# Editing a nanobody against a DUF3471 domain protein

Our target is a DUF3471 domain-containing protein from an Acidobacteriota bacterium.

Target sequence: MSGFHQLRDFRYRLTVDTAVISTLNGKPRVVTIPAKSTITILDGPFNGARLVEIFWEGKTLMMFTADLKAHAELVDRKKMGISD

Starting nanobody, numbered sequentially along the chain: QVQLQESGGGLVQAGGSLRLSCAASGTVSSLFIMGWYRQAPGKERELVAGILSSGDTKYADSVKSRFTISRDNAKNTVYLQMNSLKPEDTAVYYCAALKSFRDKDFYWGQGTQVTVSS

Predicted complex (target, then binder):
């Protein structure tokens, strides 16, 4: 169980509109998170490091790690408040 | 429990087209995601396109507008139509499937080579 706390609660800002997966109401849908939005890592990565669970705007969503690598910048590791 | 068989790879000139197919067999009802990853020599395997059980699609930026993923539910087959191919599309293309997010295991095909000559 332990061992994921170093990724948990890290926050990233998206640099482009990014398609992620919602499973709300039991049916998967692609939803788009706008550029400049901040997301929080909740869990993962999973399945050969290809998916992570994220939190955004009160929703738990699934993101491909490829998008995290290509389209996200780390904001802080535990807390927001320090630029540069 | 799920077996994936790709076909349709080959050698093509830049600007040309190929259509990849992936037939799924086994316990294939309600696959959550089917899609395509690719791996060029010396690079990580990367997402190309995915299609959810809902029919919603997602594409990598590098292939958006040039590639189209589609699904034939009656045949449990996904297709990748690849148009306007470029040399940087050269890779082994792998079909991938995930039964549900909670299982967290992808099933993989053996891969099919696509080579785009300039």
């Amino acid at each position: 169980m332990s061992g994921f706390h170093q990724l948990r609660d890290f926050r990233y800002r998206l640099t482009v509109d990014t398609a992620v997966i919602s499973t709300l109401n039991g049916k998967p849908r692609v939803v788009t998170i706008p550029a400049k939005s901040t997301i929080t890592i909740l869990d993962g990565p999973f399945n050969g490091a290809r998916l992570v669970e994220i939190f955004w705007e009160g929703k738990t969503l699934m993101m491909f790690t490829a998008d995290l690598k290509a389209h996200a910048e780390l904001v802080d590791r535990k807390k927001m408040g320090i630029s540069d | 429990q799920v077996q994936l068989q790709e076909s349709g790879g080959g050698l093509v000139q830049a600007g040309g087209s190929l259509r990849l197919s992936c037939a799924a067999s086994g316990t294939v009802s309600s696959l959550f995601i089917m899609g395509w990853y690719r791996q060029a020599p010396g690079k990580e395997r990367e997402l190309v396109a995915g299609i959810l059980s809902s029919g919603d699609t997602k594409y990598a930026d590098s292939v958006k507008s040039r590639f189209t993923i589609s699904r034939d539910n009656a045949k449990n087959t996904v297709y990748l139509q690849m148009n306007s191919l470029k040399p940087e599309d050269t890779a082994v293309y792998y079909c991938a499937a995930l039964k549900s997010f909670r299982d967290k295991d992808f099933y993989w095909g053996q891969g099919t080579q696509v080579t785009v000559s300039s």

Every structure and outcome here is a computed prediction, and nothing comes from an assay.

## 1. Positions 33, 56 and 58

We begin with binder edits Ile33 to Val in CDR1, and Asp56 to Tyr and Lys58 to Thr in CDR2. Ile33 grazes the target, Asp56 hydrogen-bonds to target Val30's backbone, and Lys58 pairs with target Asp67.

Predicted affinity falls steeply, and we keep the starting design as parent. No reliable pose emerges, perhaps because two polar anchors go at once.

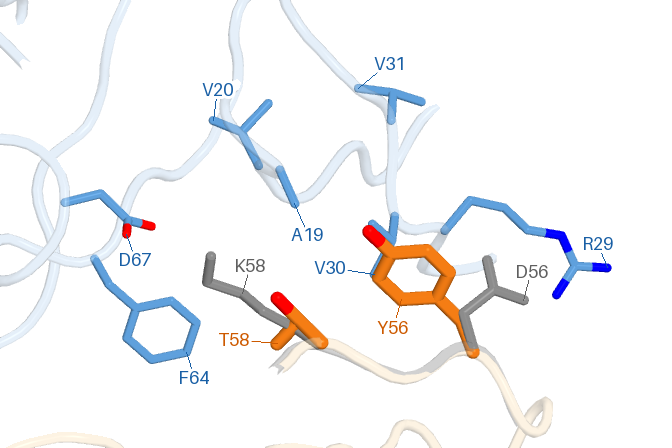
Asp56 to Tyr and Lys58 to Thr overlaid on the parent's pose near target Val30 and Asp67, with old side chains gray, new ones orange and target residues blue. These views use one predicted model apiece and draw its polar contacts as dashes; only those that persist from model to model count as bonds in the text.

## 2. Positions 54, 58 and 101

Next come Ser54 to Asp, Lys58 to Val and, in CDR3, Phe101 to Trp. Ser54 hydrogen-bonds to target Pro28's backbone, Lys58 reaches target Asp67, and Phe101 rests against target Phe46, Leu51 and Met62.

The calculation strongly disfavors this variant. Its placement is uncertain, so we cannot single out a culprit.

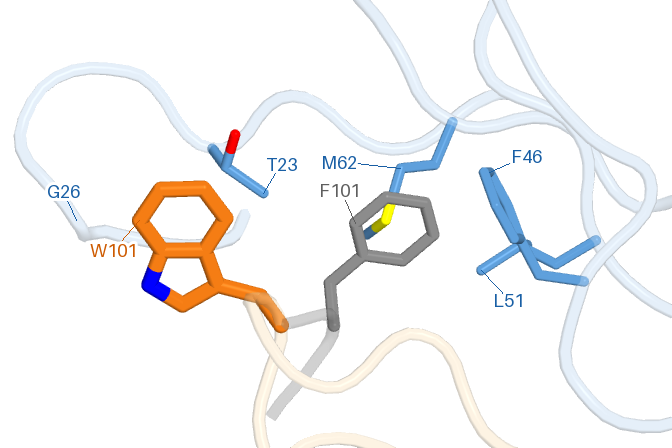
Phe101 to Trp beside target Phe46, Leu51 and Met62.

## 3. Positions 101 and 103

Now take Phe101 to Gln, at that same hydrophobic patch, and Asp103 to Ala, where the aspartate has no consistent partner.

This is a predicted gain and becomes the parent. Gln101 lies against target Thr23, both edited residues make backbone hydrogen bonds to target Asn47, and binder Asp105 gains a salt bridge to target Arg50. A resettled loop may outweigh the lost aromatic packing.

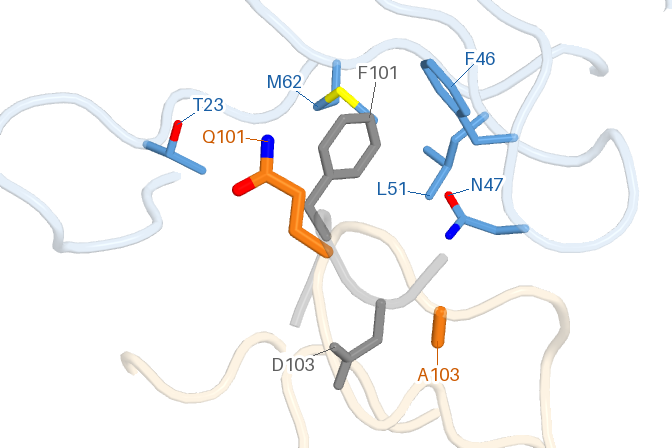
Phe101 to Gln and Asp103 to Ala near target Thr23, Phe46 and Asn47.

## 4. Positions 98, 102 and 105

Staying in CDR3, we try Leu98 to Ser, Arg102 to Trp and Asp105 to Leu. Leu98 leans on target Asn47, Arg102 brushes it, and Asp105 pairs with target Arg50.

A large predicted loss follows, with no trustworthy pose. Removing the salt bridge may contribute.

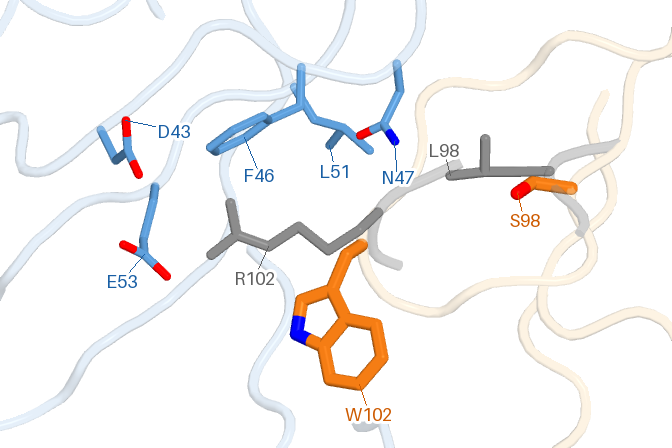
Arg102 to Trp and Leu98 to Ser overlaid on the parent's pose near target Phe46 and Asn47.

## 5. Positions 105 and 106

Here Asp105 to Leu joins Phe106 to Ala. Both original residues contact target Arg50, one through charge and one through packing.

Predicted affinity falls sharply. Leu105 and Ala106 reach only target Asn47, while binder Arg45 ends up near target Arg50. We seem to have traded attraction for repulsion.

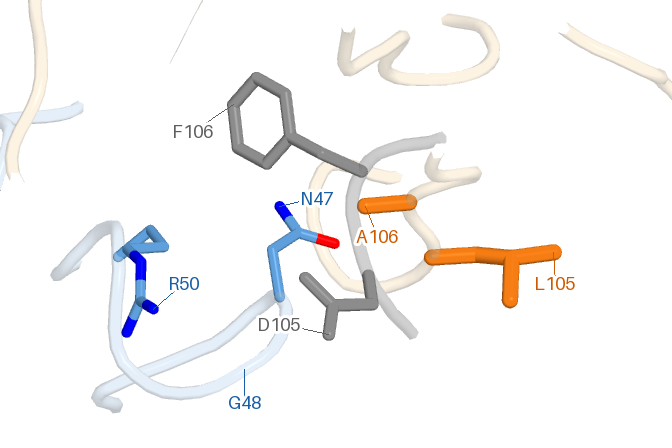
Phe106 to Ala and Asp105 to Leu beside target Asn47, Gly48 and Arg50.

## 6. Positions 32, 56 and 102

Consider Phe32 to Asp, Asp56 to Tyr and Arg102 to Leu. Phe32 covers target Thr23 and Pro28, Asp56 now also pairs with target Arg29, and Arg102 skims target Asn47.

The variant is heavily disfavored and cannot be placed reliably. Plausibly, a charge suits the proline surface poorly, and tyrosine cannot replace an ion pair.

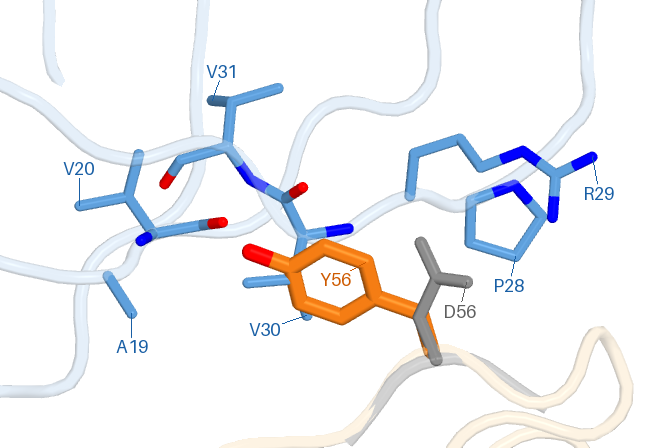
Asp56 to Tyr overlaid on the parent's pose near target Arg29 and Val30.

## 7. Positions 56 and 58

Back in CDR2, we make Asp56 to Ser and Lys58 to Phe. Asp56 holds target Arg29 and Val30, while Lys58 contacts target Ala19, Phe64 and Asp67.

We get a large predicted loss and no dependable pose. Both residues give up salt bridges, and we cannot separate their effects.

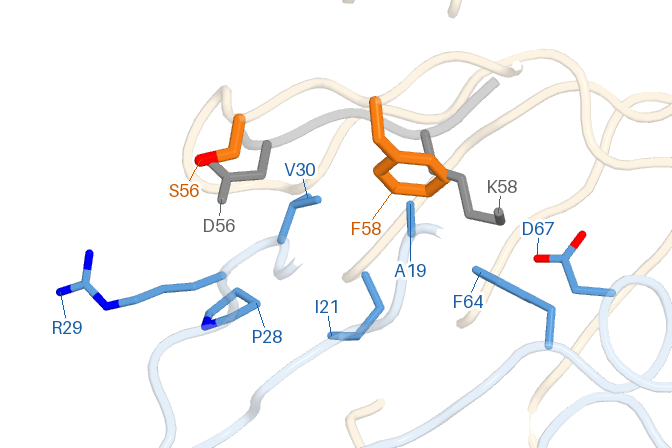
Lys58 to Phe and Asp56 to Ser near target Arg29, Val30, Phe64 and Asp67.

## 8. Positions 56 and 103

What about Asp56 to Asn with Ala103 to Gln? Asp56 pairs with target Arg29, and Ala103's backbone bonds to target Asn47.

Predicted affinity falls a long way, leaving the pose unresolved. Asparagine keeps aspartate's shape, so charge may matter, although the larger Gln103 could equally be responsible.

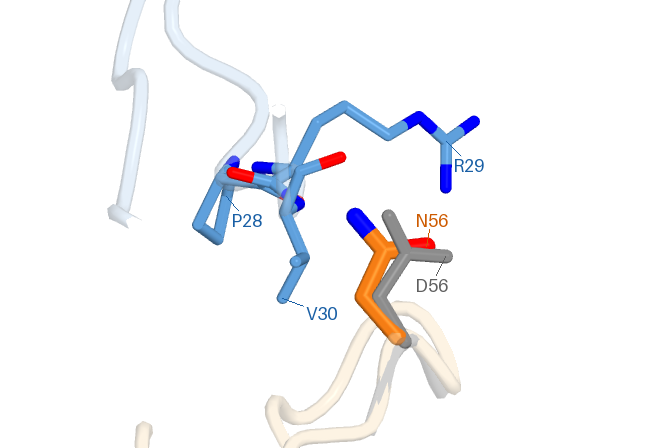
Asp56 to Asn overlaid on the parent's pose near target Pro28, Arg29 and Val30.

## 9. Positions 28, 101 and 104

The edits are Val28 to Ile, Gln101 to Phe and Lys104 to Gly. Val28 has no steady partner, Gln101 touches target Thr23 and Asn47, and Lys104 bonds backbone to backbone with target Gly48.

The calculation favors this variant, our new parent. Ile28 makes no lasting contact, but Phe101 returns to target Phe46, Leu51 and Met62. The backbones of binder Ser100, Arg102 and Gly104 now bond to target Asn47. Glycine's flexibility may let the loop combine these bonds with aromatic packing.

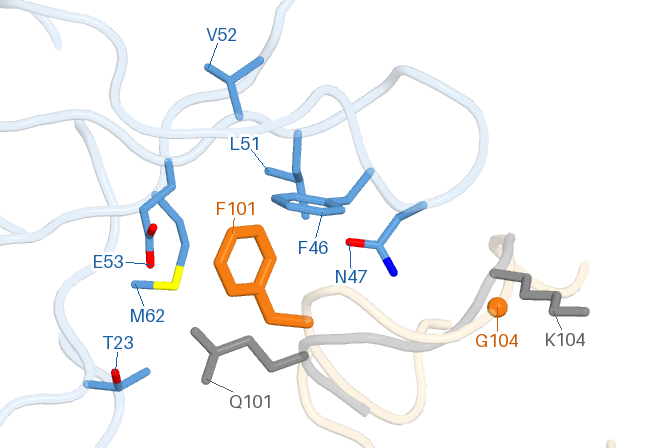
Gln101 to Phe and Lys104 to Gly near target Phe46, Asn47, Leu51 and Met62.

## 10. Positions 52 and 98

We turn to Leu52 to Tyr and Leu98 to Ile. Leu52 nestles among target Ile21, Pro28, Arg29 and Val30, and Leu98 meets target Asn47.

The predicted loss is large, and no convincing pose remains. Tyrosine may be too bulky for that niche, or isoleucine's branching may disturb CDR3.

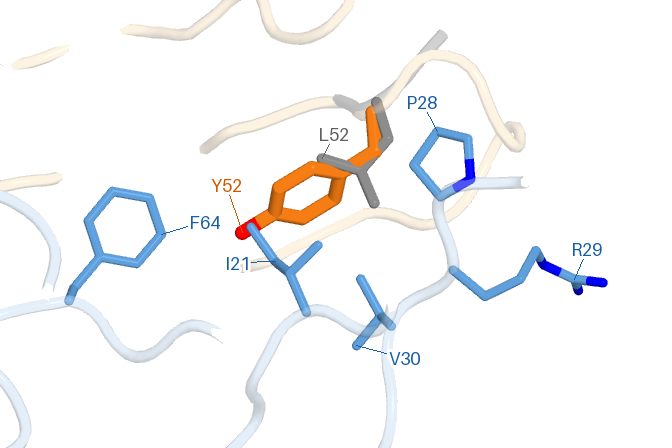
Leu52 to Tyr overlaid on the parent's pose near target Ile21, Pro28 and Val30.

## 11. Positions 32, 34 and 58

This variant combines Phe32 to Val, Met34 to Val and Lys58 to Phe. Phe32 covers target Ile21, Thr23 and Pro28, Met34 has no regular contact, and Lys58 pairs with target Asp67.

Predicted affinity rises, and we carry all three forward. Phe58 packs against target Val30 and Phe64, so the salt bridge appears dispensable. Val32 only grazes the target, and Val34 stays clear. Binder Phe101 leaves target Phe46 for Ile21, Thr23 and Pro28, apparently using the space Phe32 vacated.

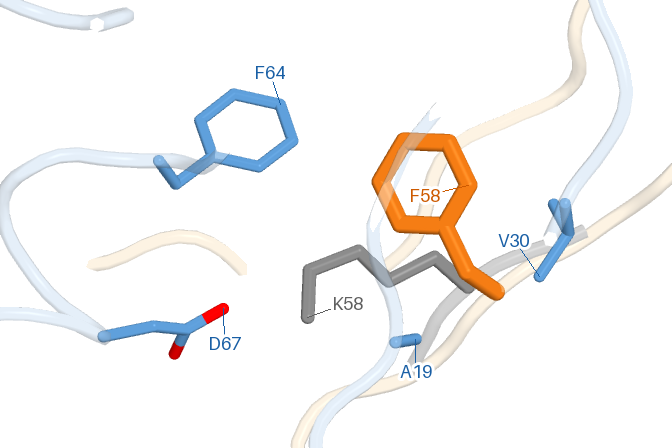
Lys58 to Phe beside target Ala19, Val30, Phe64 and Asp67.

## 12. Positions 57, 101 and 102

Next are Thr57 to His, Phe101 to Ala and Arg102 to Pro. Thr57 brushes target Val30, and Phe101 fills the hydrophobic patch. Arg102 now forms salt bridges with target Asp43 and Glu53 and lies against target Phe46 and Met62.

The calculation strongly disfavors this combination and finds no firm pose. Probably it strips too much: a ring, a positive charge and, with proline, a backbone hydrogen-bond donor.

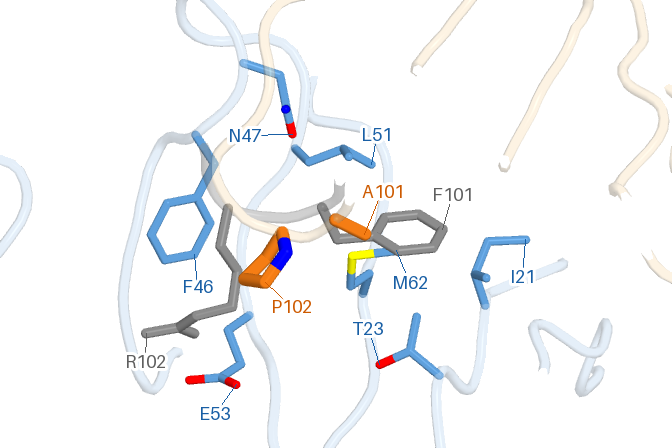
Arg102 to Pro and Phe101 to Ala near target Phe46, Asn47, Glu53 and Met62.

## 13. Positions 33, 56 and 98

Now we try Ile33 to Pro, Asp56 to Ser and Leu98 to Ile. Ile33 lightly touches target Ile21, Leu51 and Phe64, Asp56 pairs with target Arg29, and Leu98 meets target Asn47.

Predicted affinity falls steeply, with no credible pose. Proline may distort CDR1, but the other edits have also appeared in losing variants.

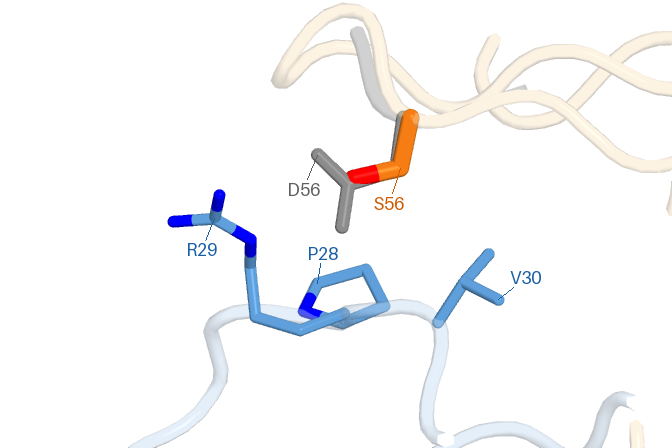
Asp56 to Ser overlaid on the parent's pose near target Arg29 and Val30.

## 14. Positions 98, 100 and 106

Take Leu98 to Trp, Ser100 to Leu and Phe106 to Leu. All three original residues contact target Asn47, and Phe106 also lies against target Arg50.

The result is a large predicted loss, without a settled pose. Extra bulk at 98 and 100 may crowd the loop around that asparagine.

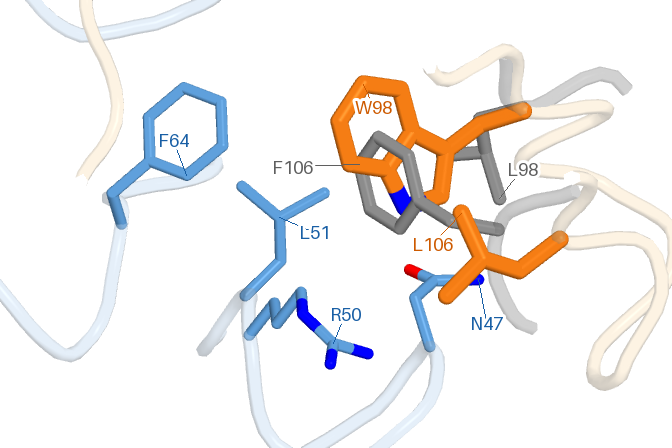
Phe106 to Leu and Leu98 to Trp overlaid on the parent's pose near target Asn47 and Arg50.

## 15. Positions 32 and 101

Here we pair Val32 to Met with Phe101 to Leu. Val32 skims target Pro28, while Phe101 spans target Ile21, Thr23, Pro28, Leu51 and Met62.

This variant is disfavored by the calculation. Met32 packs against target Pro28, but Leu101 makes only glancing contacts. Leucine seems to fill this version of the site less well than phenylalanine.

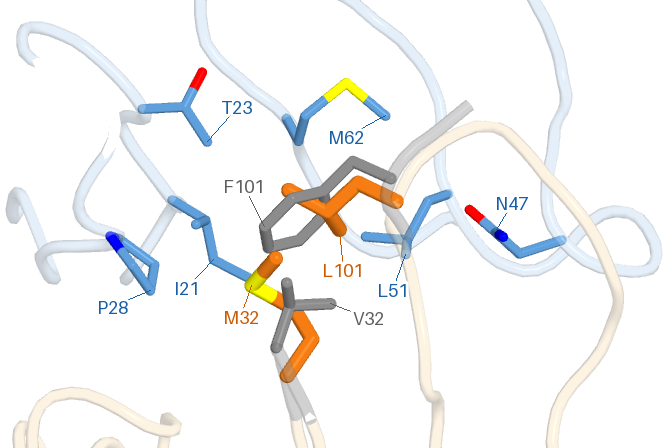
Phe101 to Leu and Val32 to Met near target Ile21, Pro28, Leu51 and Met62.

## 16. Positions 54, 56 and 103

The edits are Ser54 to Asp, Asp56 to Ser and Ala103 to Asp. Ser54 bonds to target Pro28's backbone, Asp56 holds target Arg29 and Val30, and Ala103's backbone bonds to target Asn47.

Predicted affinity falls. Ser56 keeps the bond to target Val30, but Asp54 touches target Arg29 without a salt bridge, and the bonds to target Pro28 and from position 103 disappear. A nearby charge apparently cannot stand in for Asp56.

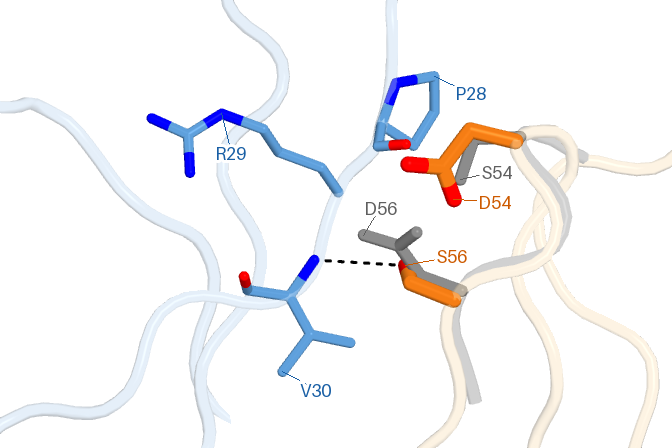
Asp56 to Ser and Ser54 to Asp beside target Pro28, Arg29 and Val30.

## 17. Positions 104 and 105

Consider Gly104 to Tyr and Asp105 to Gln. Gly104's backbone bonds to target Asn47, while Asp105 bonds to target Gly48's backbone and pairs with target Arg50.

We see a large predicted loss. Tyr104 hardly reaches the target, Gln105 bonds to target Asn47 but lacks the salt bridge, and binder Arg102 loses its backbone bond. Lost charge and a less flexible loop could both contribute.

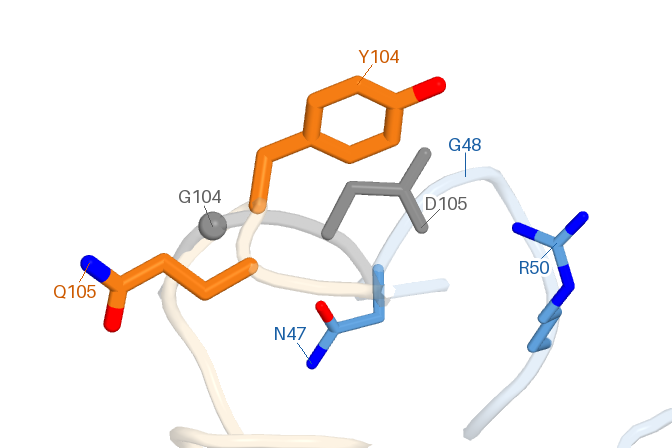
Asp105 to Gln and Gly104 to Tyr near target Asn47, Gly48 and Arg50.

## What this target wants from a binder

The best design is variant 11, a large predicted gain over the start, with a confidently modelled interface. It carries Ile28, Val32, Val34, Phe58, Ala103 and Gly104.

Final sequence: QVQLQESGGGLVQAGGSLRLSCAASGTISSLVIVGWYRQAPGKERELVAGILSSGDTFYADSVKSRFTISRDNAKNTVYLQMNSLKPEDTAVYYCAALKSFRAGDFYWGQGTQVTVSS

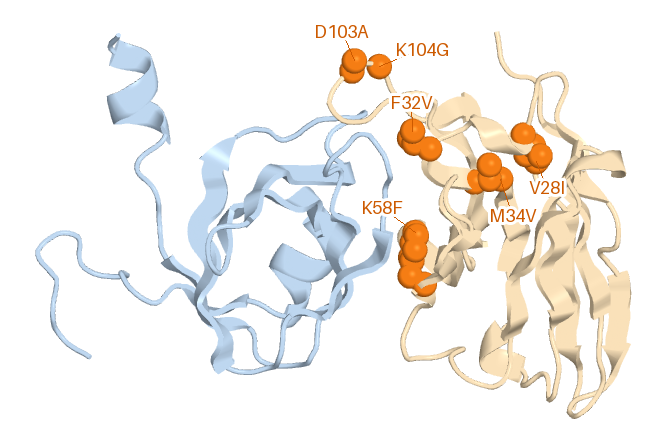
The final complex, target pale blue and binder pale orange, with side chains that differ from the start as orange spheres.

Because edits always come in groups, our lessons about single positions are inferences.

In CDR2, the predictions favor a small hydrogen-bonding Ser54, an acidic Asp56 facing target Arg29, and hydrophobic Leu52 and Phe58 around target Val30.

In CDR3, they favor aromatic Phe101 on the target's hydrophobic patch, with a small residue at binder position 32 leaving it room. Basic Arg102 suits target Asp43 and Glu53, while acidic Asp105 and aromatic Phe106 suit target Arg50. Small residues at 100, 103 and 104 appear to help the backbone wrap target Asn47, with Leu98 alongside.

They argue against crowding that loop or replacing Asp56, Leu98, Arg102 or Asp105, since every variant that does so is a predicted loss.